# A nanobody against an ArsR family transcriptional regulator

The binder covers a surface formed by a helix and the neighbouring strands of an ArsR family transcriptional regulator, where charged side chains lie among aromatic and aliphatic ones. All structures and binding outcomes here are computed, with no affinity measurements behind them.

Target: MESDRTLSALGNDYNPDILRAADEPHSAQEFSEMLDIPIATCYRRIEELTSAGLLELHDRVLSDEHRRTNVYRREVDEILIRFDGQECNIQITERPEVKNKLDDVWRQIARD

Starting nanobody: EVQLVESGGGLVQAGGSLRLSCVASGIDISDHQMAWYRQPPGNERDWVATIIDDDTYYADSVKGRFTVSRDNAKNTLYLQMNSLEPEDTATYYCWDLAYKIWGQGTLVTVSS

This is the structural model for those sequences.
């Protein structure tokens, strides 16, 4: 059931493009403009991808017009899909948060 | 503990109306991106509507018939469903994007 949701989300139009663009955090409006996708479709895809564990709410920021808006970021680095007969198994490797990436760089420096 | 509890489902004749409620406890949902999903019998969970602040977005299949809203004083999300069709038969789920949690669902059955 979990693997079915992930596979279905990856198969929907725009979702691979959104995941690639979400390397950095973006708002739904930014995805809409970057990818030429209607804003309502962007919200639908963000909901699908977030419920599938592929996208995350990263922060809520003030826009240039002083309106609060959500920004979303890809939650995963790697998705491994294995088929075994009619079964589908999916393994997800999560991205570290920005804070964790800085910690990793710091630890690497400290070892040297 | 954080919980979402849906209610208001039931049996209704085609053309009828129902109002679903999703009561949140343990969190304040007033500024959360929230959504309704539905799962028809034997099928995958489908997106229905999203609300963020005062903005609402709908699946094409329900646009003009369904209205999502929220009552901040009651910490409750609503889905008003009008002009119901047999194809609307499903278990309806509430989703909080920030906490990545689902409610337990409420069954809506629309008879011809």
């Amino acid at each position: 059931m979990e693997s079915d949701r992930t596979l279905s989300a990856l198969g929907n139009d725009y979702n691979p493009d959104i995941l690639r663009a979400a390397d950095e955090p973006h708002s739904a409006q930014e995805f809409s403009e970057m990818l030429d996708i209607p804003i309502a479709t962007c919200y639908r895809r963000i909901e699908e991808l977030t419920s599938a564990g592929l996208l995350e709410l990263h922060d809520r920021v003030l826009s240039d017009e002083h309106r609060r808006t959500n920004v979303y970021r890809r939650e995963v680095d790697e998705i491994l899909i294995r088929f075994d007969g009619q079964e589908c198994n999916i393994q997800i490797t999560e991205r570290p948060e920005v804070k964790n990436k800085l910690d990793d760089v710091w630890r690497q420096i400290a070892r040297d | 503990e954080v919980q979402l509890v849906e209610s208001g489902g039931g049996l209704v004749q085609a053309g009828g109306s129902l109002r679903l409620s999703c009561v949140a406890s343990g969190i304040d949902i007033s500024d959360h991106q929230m959504a309704w999903y539905r799962q028809p019998p034997g099928n995958e969970r489908d997106w229905v509507a999203t609300i963020i602040d005062d903005d609402t977005y709908y699946a094409d299949s329900v646009k003009g018939r369904f209205t999502v809203s929220r009552d901040n004083a009651k910490n409750t999300l609503y889905l008003q469903m009008n002009s119901l069709e047999p194809e609307d038969t499903a278990t309806y789920y509430c989703w909080d994007l920030a906490y990545k949690i689902w409610g337990q669902g409420t069954l809506v059955t629309v008879s011809s």

Numbering is sequential along each chain rather than following an antibody scheme. Edits are always in the binder, and each variant is compared with the working design, the best found so far.

1. D31G+D55Q replaces the binder's CDR1 Asp31 and CDR2 Asp55, which form salt bridges with target Arg68 and Arg67 respectively. The variant is predicted to bind worse. Gly31 keeps a backbone hydrogen bond to Arg60 on the target, but both bridges disappear and Gln55 only grazes Arg67. Lost charge pairing may contribute, though the edits cannot be separated.

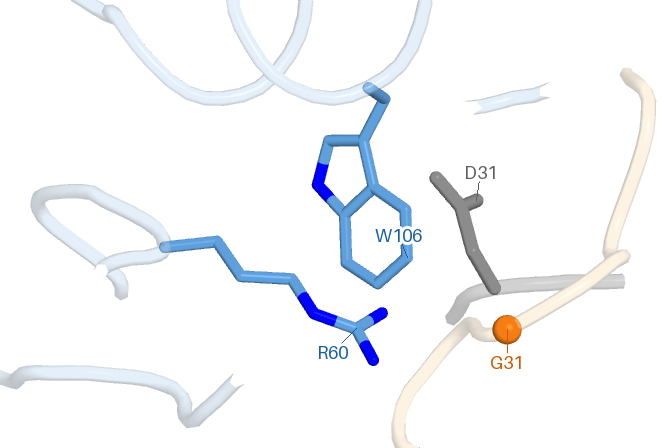
D31G near target Arg60 and Trp106, with the old side chain gray, the new orange and target residues blue. These views use one predicted model apiece and draw its polar contacts as dashes; the text follows the consensus of the predictions, so the two can differ.

2. H32L+Y99H changes a CDR1 histidine and a CDR3 tyrosine, neither in steady contact with the target. Predicted affinity is about the same. The replacements make no lasting contact either, which probably explains the tolerance. The starting sequence remains the working design.

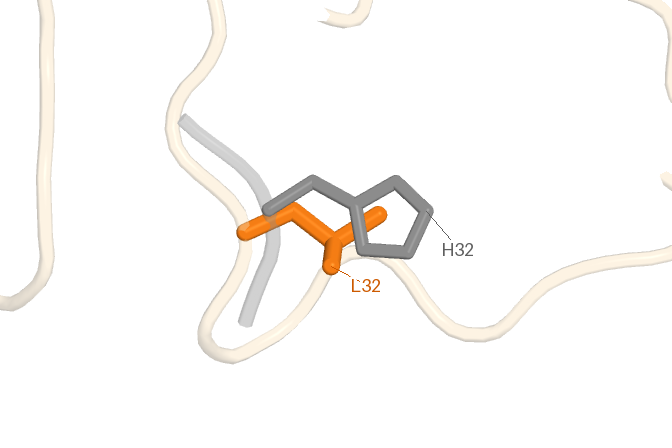
H32L, with no target residue close enough to be drawn.

3. K100L replaces CDR3 Lys100, the salt-bridge partner of Glu75 in a target loop. Predicted affinity falls sharply, and no reliable binding arrangement emerges. Leucine cannot pair with a carboxylate, so the lost charge is a plausible cause.

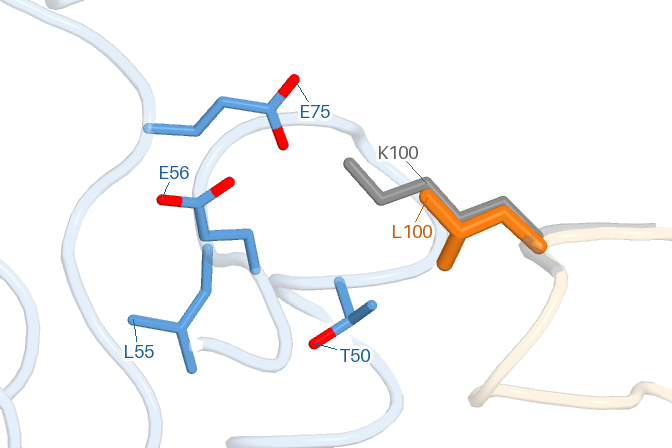
K100L with target Thr50, Leu55, Glu56 and Glu75.

4. T50H+D55Y alters the binder's Thr50, which hydrogen-bonds to and lies against target Glu47, and Asp55, which pairs with target Arg67. The variant is predicted to bind much worse, with its placement uncertain. Histidine may crowd Glu47 and tyrosine gives up a negative charge; either could be responsible.

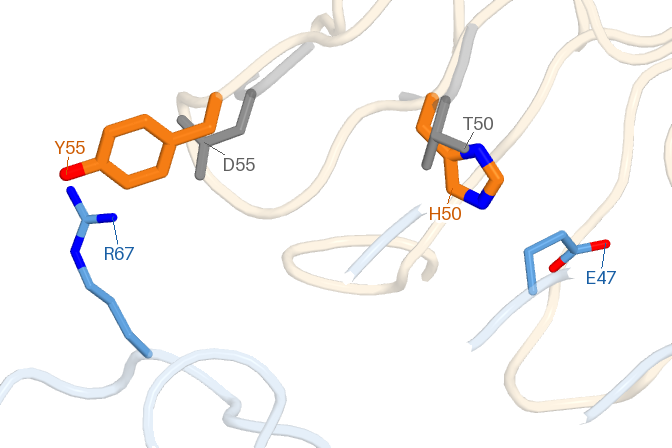
T50H+D55Y with target Glu47 and Arg67.

5. D31E+L97M lengthens the acid paired with target Arg68 and replaces CDR3 Leu97, which rests on target Thr50, Leu57 and Tyr72. Predicted affinity falls. Glu31 bridges to the target's Arg60 instead, while Met97 gains Glu47 but loses Tyr72. Flexible methionine may fit less snugly than branched leucine, although its effect is not isolated.

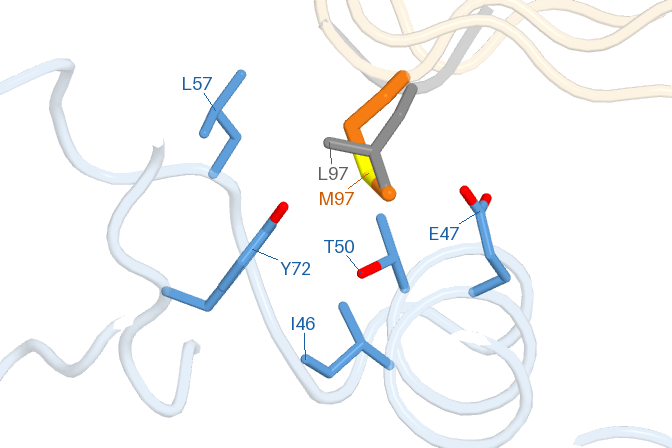
L97M among target Ile46, Glu47, Thr50, Leu57 and Tyr72.

6. Y57G removes the CDR2 ring that covers Ile39, Ala40 and Tyr43 on the target helix. The variant is predicted to bind far worse and has no dependable docked structure. Glycine probably leaves this hydrophobic patch uncovered and may also loosen the binder's backbone.

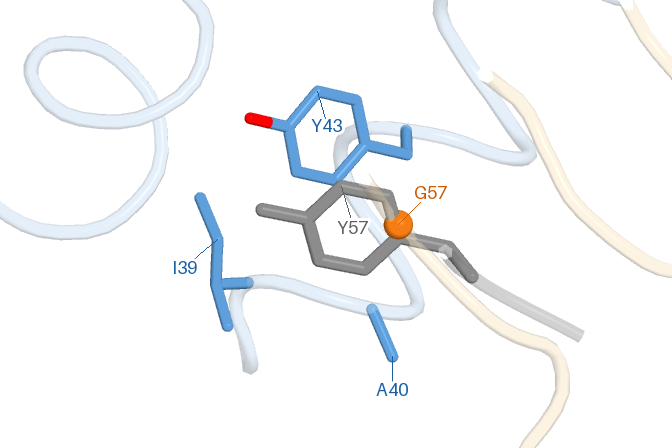
Y57G with target Ile39, Ala40 and Tyr43.

7. H32L+A35V changes His32, which has no stable target contact, and CDR1 Ala35, which just reaches target Glu47. Predicted affinity rises, and both edits enter the working design. Leu32 only brushes target Arg60, whereas Val35 packs against Glu47. Around that glutamate, the binder's Trp47 gains a hydrogen bond, Trp95 trades one for packing, and Tyr37 loses its packing. Better filling by valine is a likely explanation, but neither edit is tested alone.

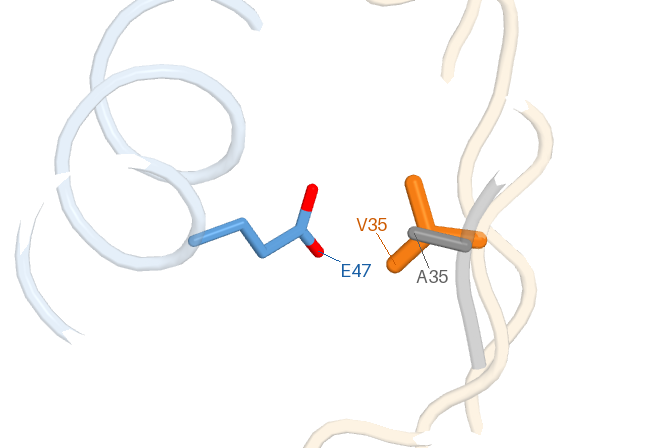
A35V beside target Glu47.

8. A98L enlarges CDR3 Ala98, which lies at the edge of contact with target Leu57. The variant is predicted to bind better and becomes the working design. Leu98 now presses against that strand leucine, probably burying nonpolar surface that alanine is too short to cover.

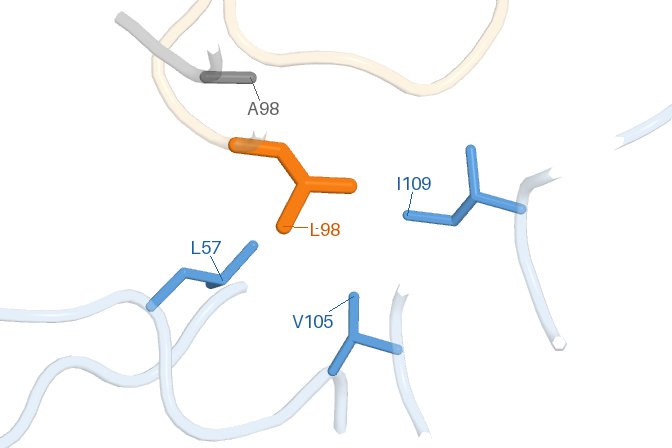
A98L with target Leu57, Val105 and Ile109.

9. D55E extends Asp55, which in the current model scarcely reaches target Arg67. Predicted affinity is essentially unchanged, and the edit is not kept. Glu55 bridges to Arg67, but the binder's Asp31 loses its bridge to target Arg68, so gain and loss may cancel.

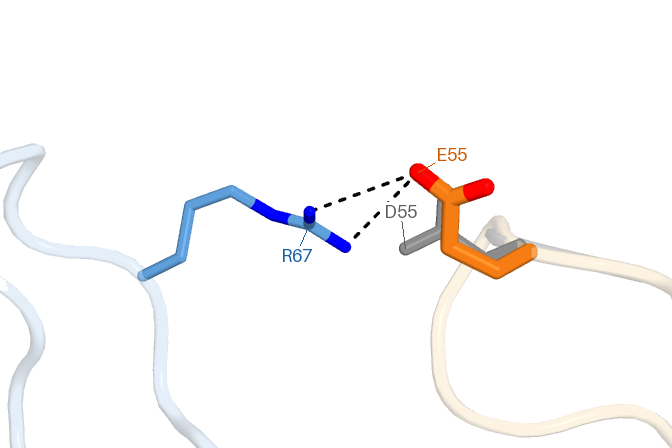
D55E beside target Arg67.

10. Q33E+L98E replaces Leu98, in contact with target Leu57, and CDR1 Gln33, which lies on target Tyr43 and hydrogen-bonds to Glu47, Asn70 and Tyr72. Predicted affinity drops steeply, and the model finds no trustworthy placement. Glu33 would lose the amide's hydrogen-bond donor and face the like charge of target Glu47, while Glu98 would put charge on a nonpolar patch. Either could account for the result.

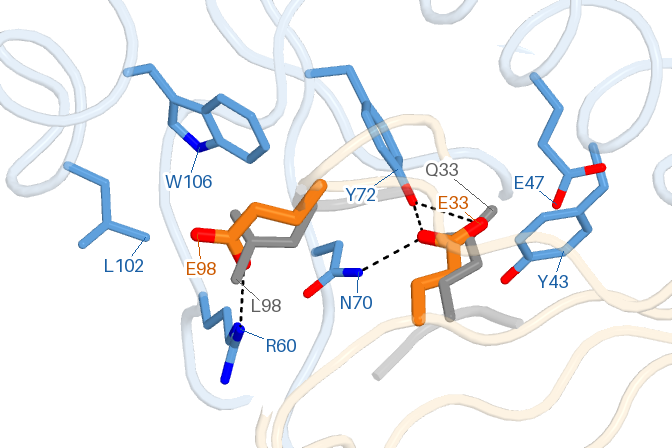
Q33E+L98E with target Tyr43, Glu47, Arg60, Asn70, Tyr72, Leu102 and Trp106.

11. L97F substitutes a ring for Leu97, now nestled among target Glu47, Thr50, Leu57 and Tyr72. The variant is predicted to bind much worse, and its position on the target is unresolved. The hollow between helix and strands is probably too tight for phenylalanine.

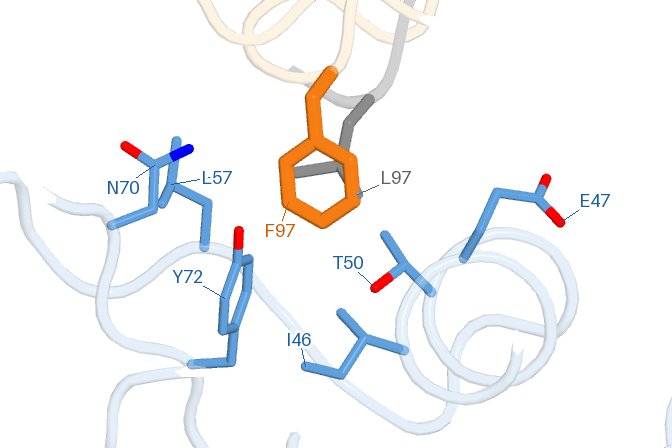
L97F among target Ile46, Glu47, Thr50, Leu57, Asn70 and Tyr72.

12. D31M+Y58W changes Asp31, bonded to target Arg60 and Arg68, and CDR2 Tyr58, which skims target Ala40. Predicted affinity holds level, and neither edit is retained. Met31 only grazes Arg60, and Trp58 stays as marginal as the tyrosine. The charge at binder position 31 thus seems dispensable, unless tryptophan compensates in some unseen way.

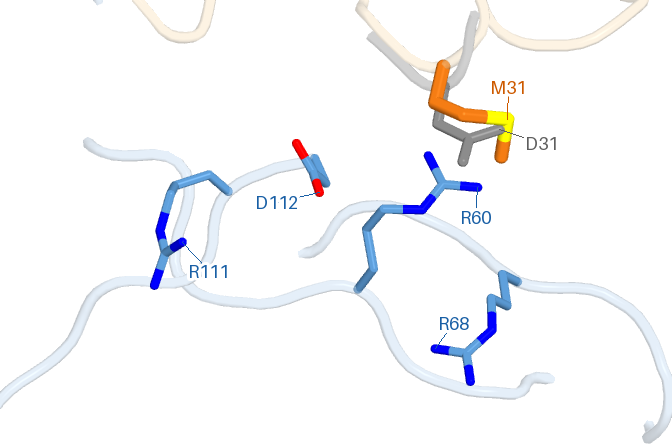
D31M with target Arg60, Arg68, Arg111 and Asp112.

13. I52V+D53F shortens CDR2 Ile52, which rests on target Tyr43, and replaces Asp53, initially paired with target Arg60 but now only brushing Arg68. Predicted affinity rises, and both edits are carried forward. Val52 keeps the Tyr43 contact, while Phe53 spreads over the target's Arg60, Arg68, Thr69 and Asn70. An aromatic face can lie along arginine side chains, which may suit this strand surface better than a loosely engaged acid, though the valine could also contribute.

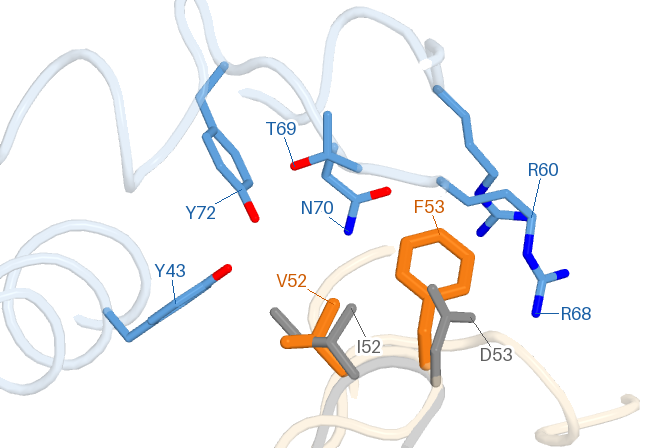
I52V+D53F with target Tyr43, Arg60, Arg68, Thr69, Asn70 and Tyr72.

14. Y57F+L97V trims Tyr57, which covers target Ile39, Ala40 and Tyr43, and Leu97, which fills the hollow by target Tyr72. The variant is predicted to bind far worse. Phe57 loses the target's Ile39, and Val97 reaches only Thr50. CDR1 contacts also rearrange, with binder Gln33 losing its hydrogen bond to target Asn70. An underfilled hollow is a plausible cause, but the missing hydroxyl may matter too.

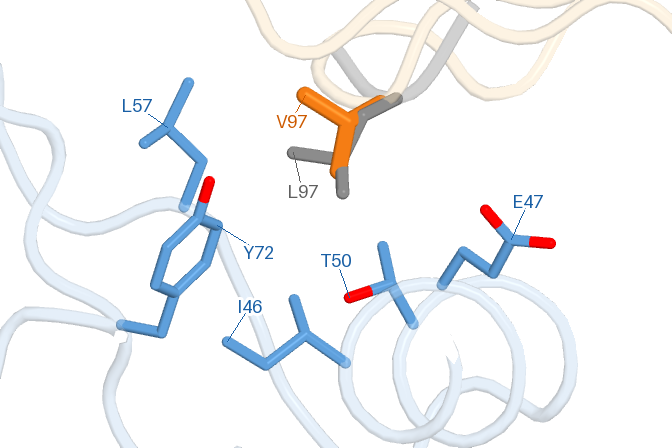
L97V among target Ile46, Glu47, Thr50, Leu57 and Tyr72.

15. W95Y reduces CDR3 Trp95, which spans Glu47, Thr50 and Ser51 on the target helix. Predicted affinity falls. Tyr95 retains only Ser51, and the binder's Leu97 loses contact with target Leu57. The broader indole probably both covers the helix and supports neighbouring packing.

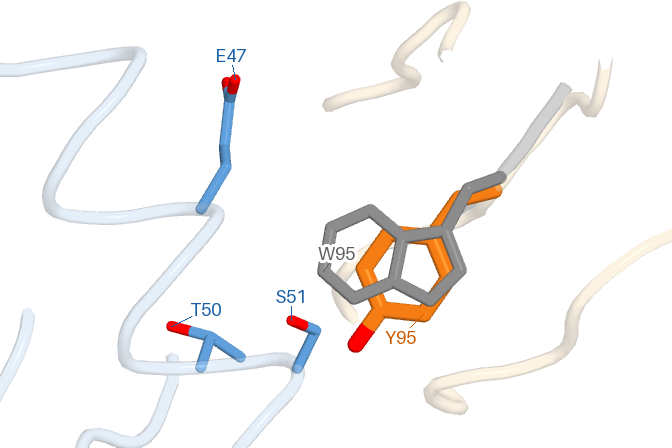
W95Y with target Glu47, Thr50 and Ser51.

16. D31E+Y99R changes Asp31, still bonded to target Arg60 and Arg68, and Tyr99, which now leans on target Trp106. Predicted affinity stays about level, leaving the working design as it is. Glu31 bridges to both arginines, but Arg99 makes no steady contact and binder Leu97 loses target Tyr72. These changes may offset each other, or each may matter little.

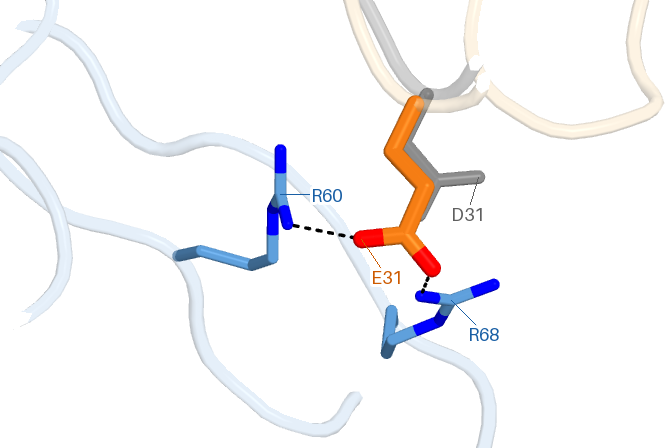
D31E, in the variant that also carries Y99R, with target Arg60 and Arg68.

17. D31E alone lengthens Asp31, with its backbone hydrogen bond to target Arg60 and salt bridge to Arg68. Predicted affinity again shows no real change, and aspartate stays. Glu31 pairs with both arginines but loses the backbone bond, suggesting that extra charge pairing here brings little net benefit.

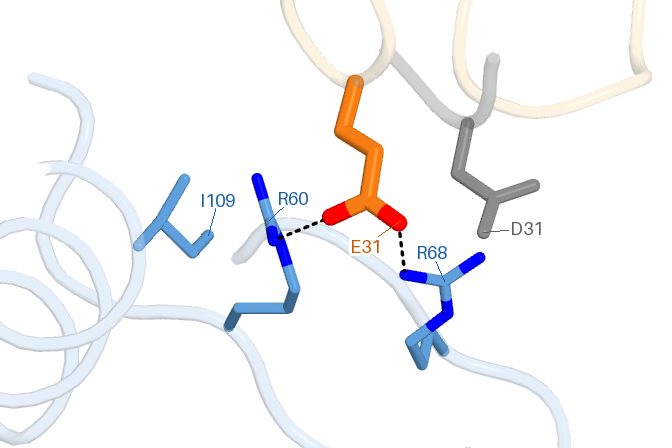
D31E with target Arg60, Arg68 and Ile109.

The best design is variant 13, which carries H32L+A35V+I52V+D53F+A98L and is predicted to bind far better than the starting nanobody. Its interface is modelled with confidence, and in this model the binder's Leu98 joins Tyr99 against target Trp106.

Final nanobody: EVQLVESGGGLVQAGGSLRLSCVASGIDISDLQMVWYRQPPGNERDWVATIVFDDTYYADSVKGRFTVSRDNAKNTLYLQMNSLEPEDTATYYCWDLLYKIWGQGTLVTVSS

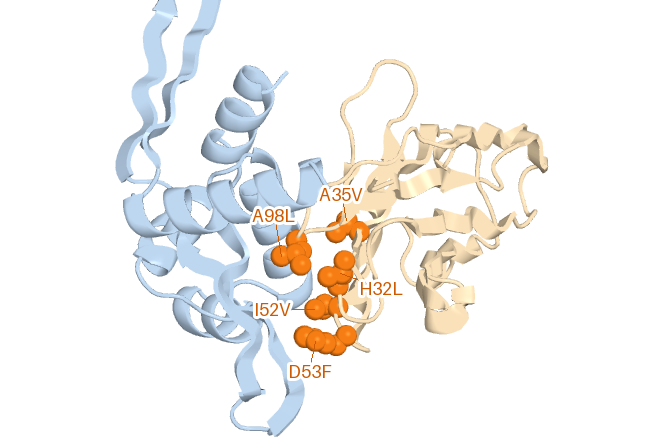
The final complex, with the target pale blue, the binder pale orange and side chains that differ from the start as orange spheres.

## What the predictions favor

The predictions favor close packing around a polar centre. That centre is target Glu47, which takes hydrogen bonds from the binder's Gln33, Trp47 and Thr50 and is flanked by its Val35 and Trp95. Along the same helix, the binder's Tyr57 covers target Ile39, Ala40 and Tyr43. The hollow by target Leu57 and Tyr72 suits leucine at binder position 97, as every variant with a larger, smaller or unbranched residue there is predicted to bind worse.

Predicted gains come with added hydrophobic contact: leucine at binder position 98 and, as parts of paired edits, valine at 35 and phenylalanine at 53, the latter over target Arg60 and Arg68. Binder position 31 is comparatively tolerant, and either acid serves at 55. Lys100 is worth keeping, although its salt bridge is absent from the final model. The predictions argue against shrinking the binder's Tyr57 or Trp95 and, less certainly, against bulk at its position 50 or negative charge at 33 and 98.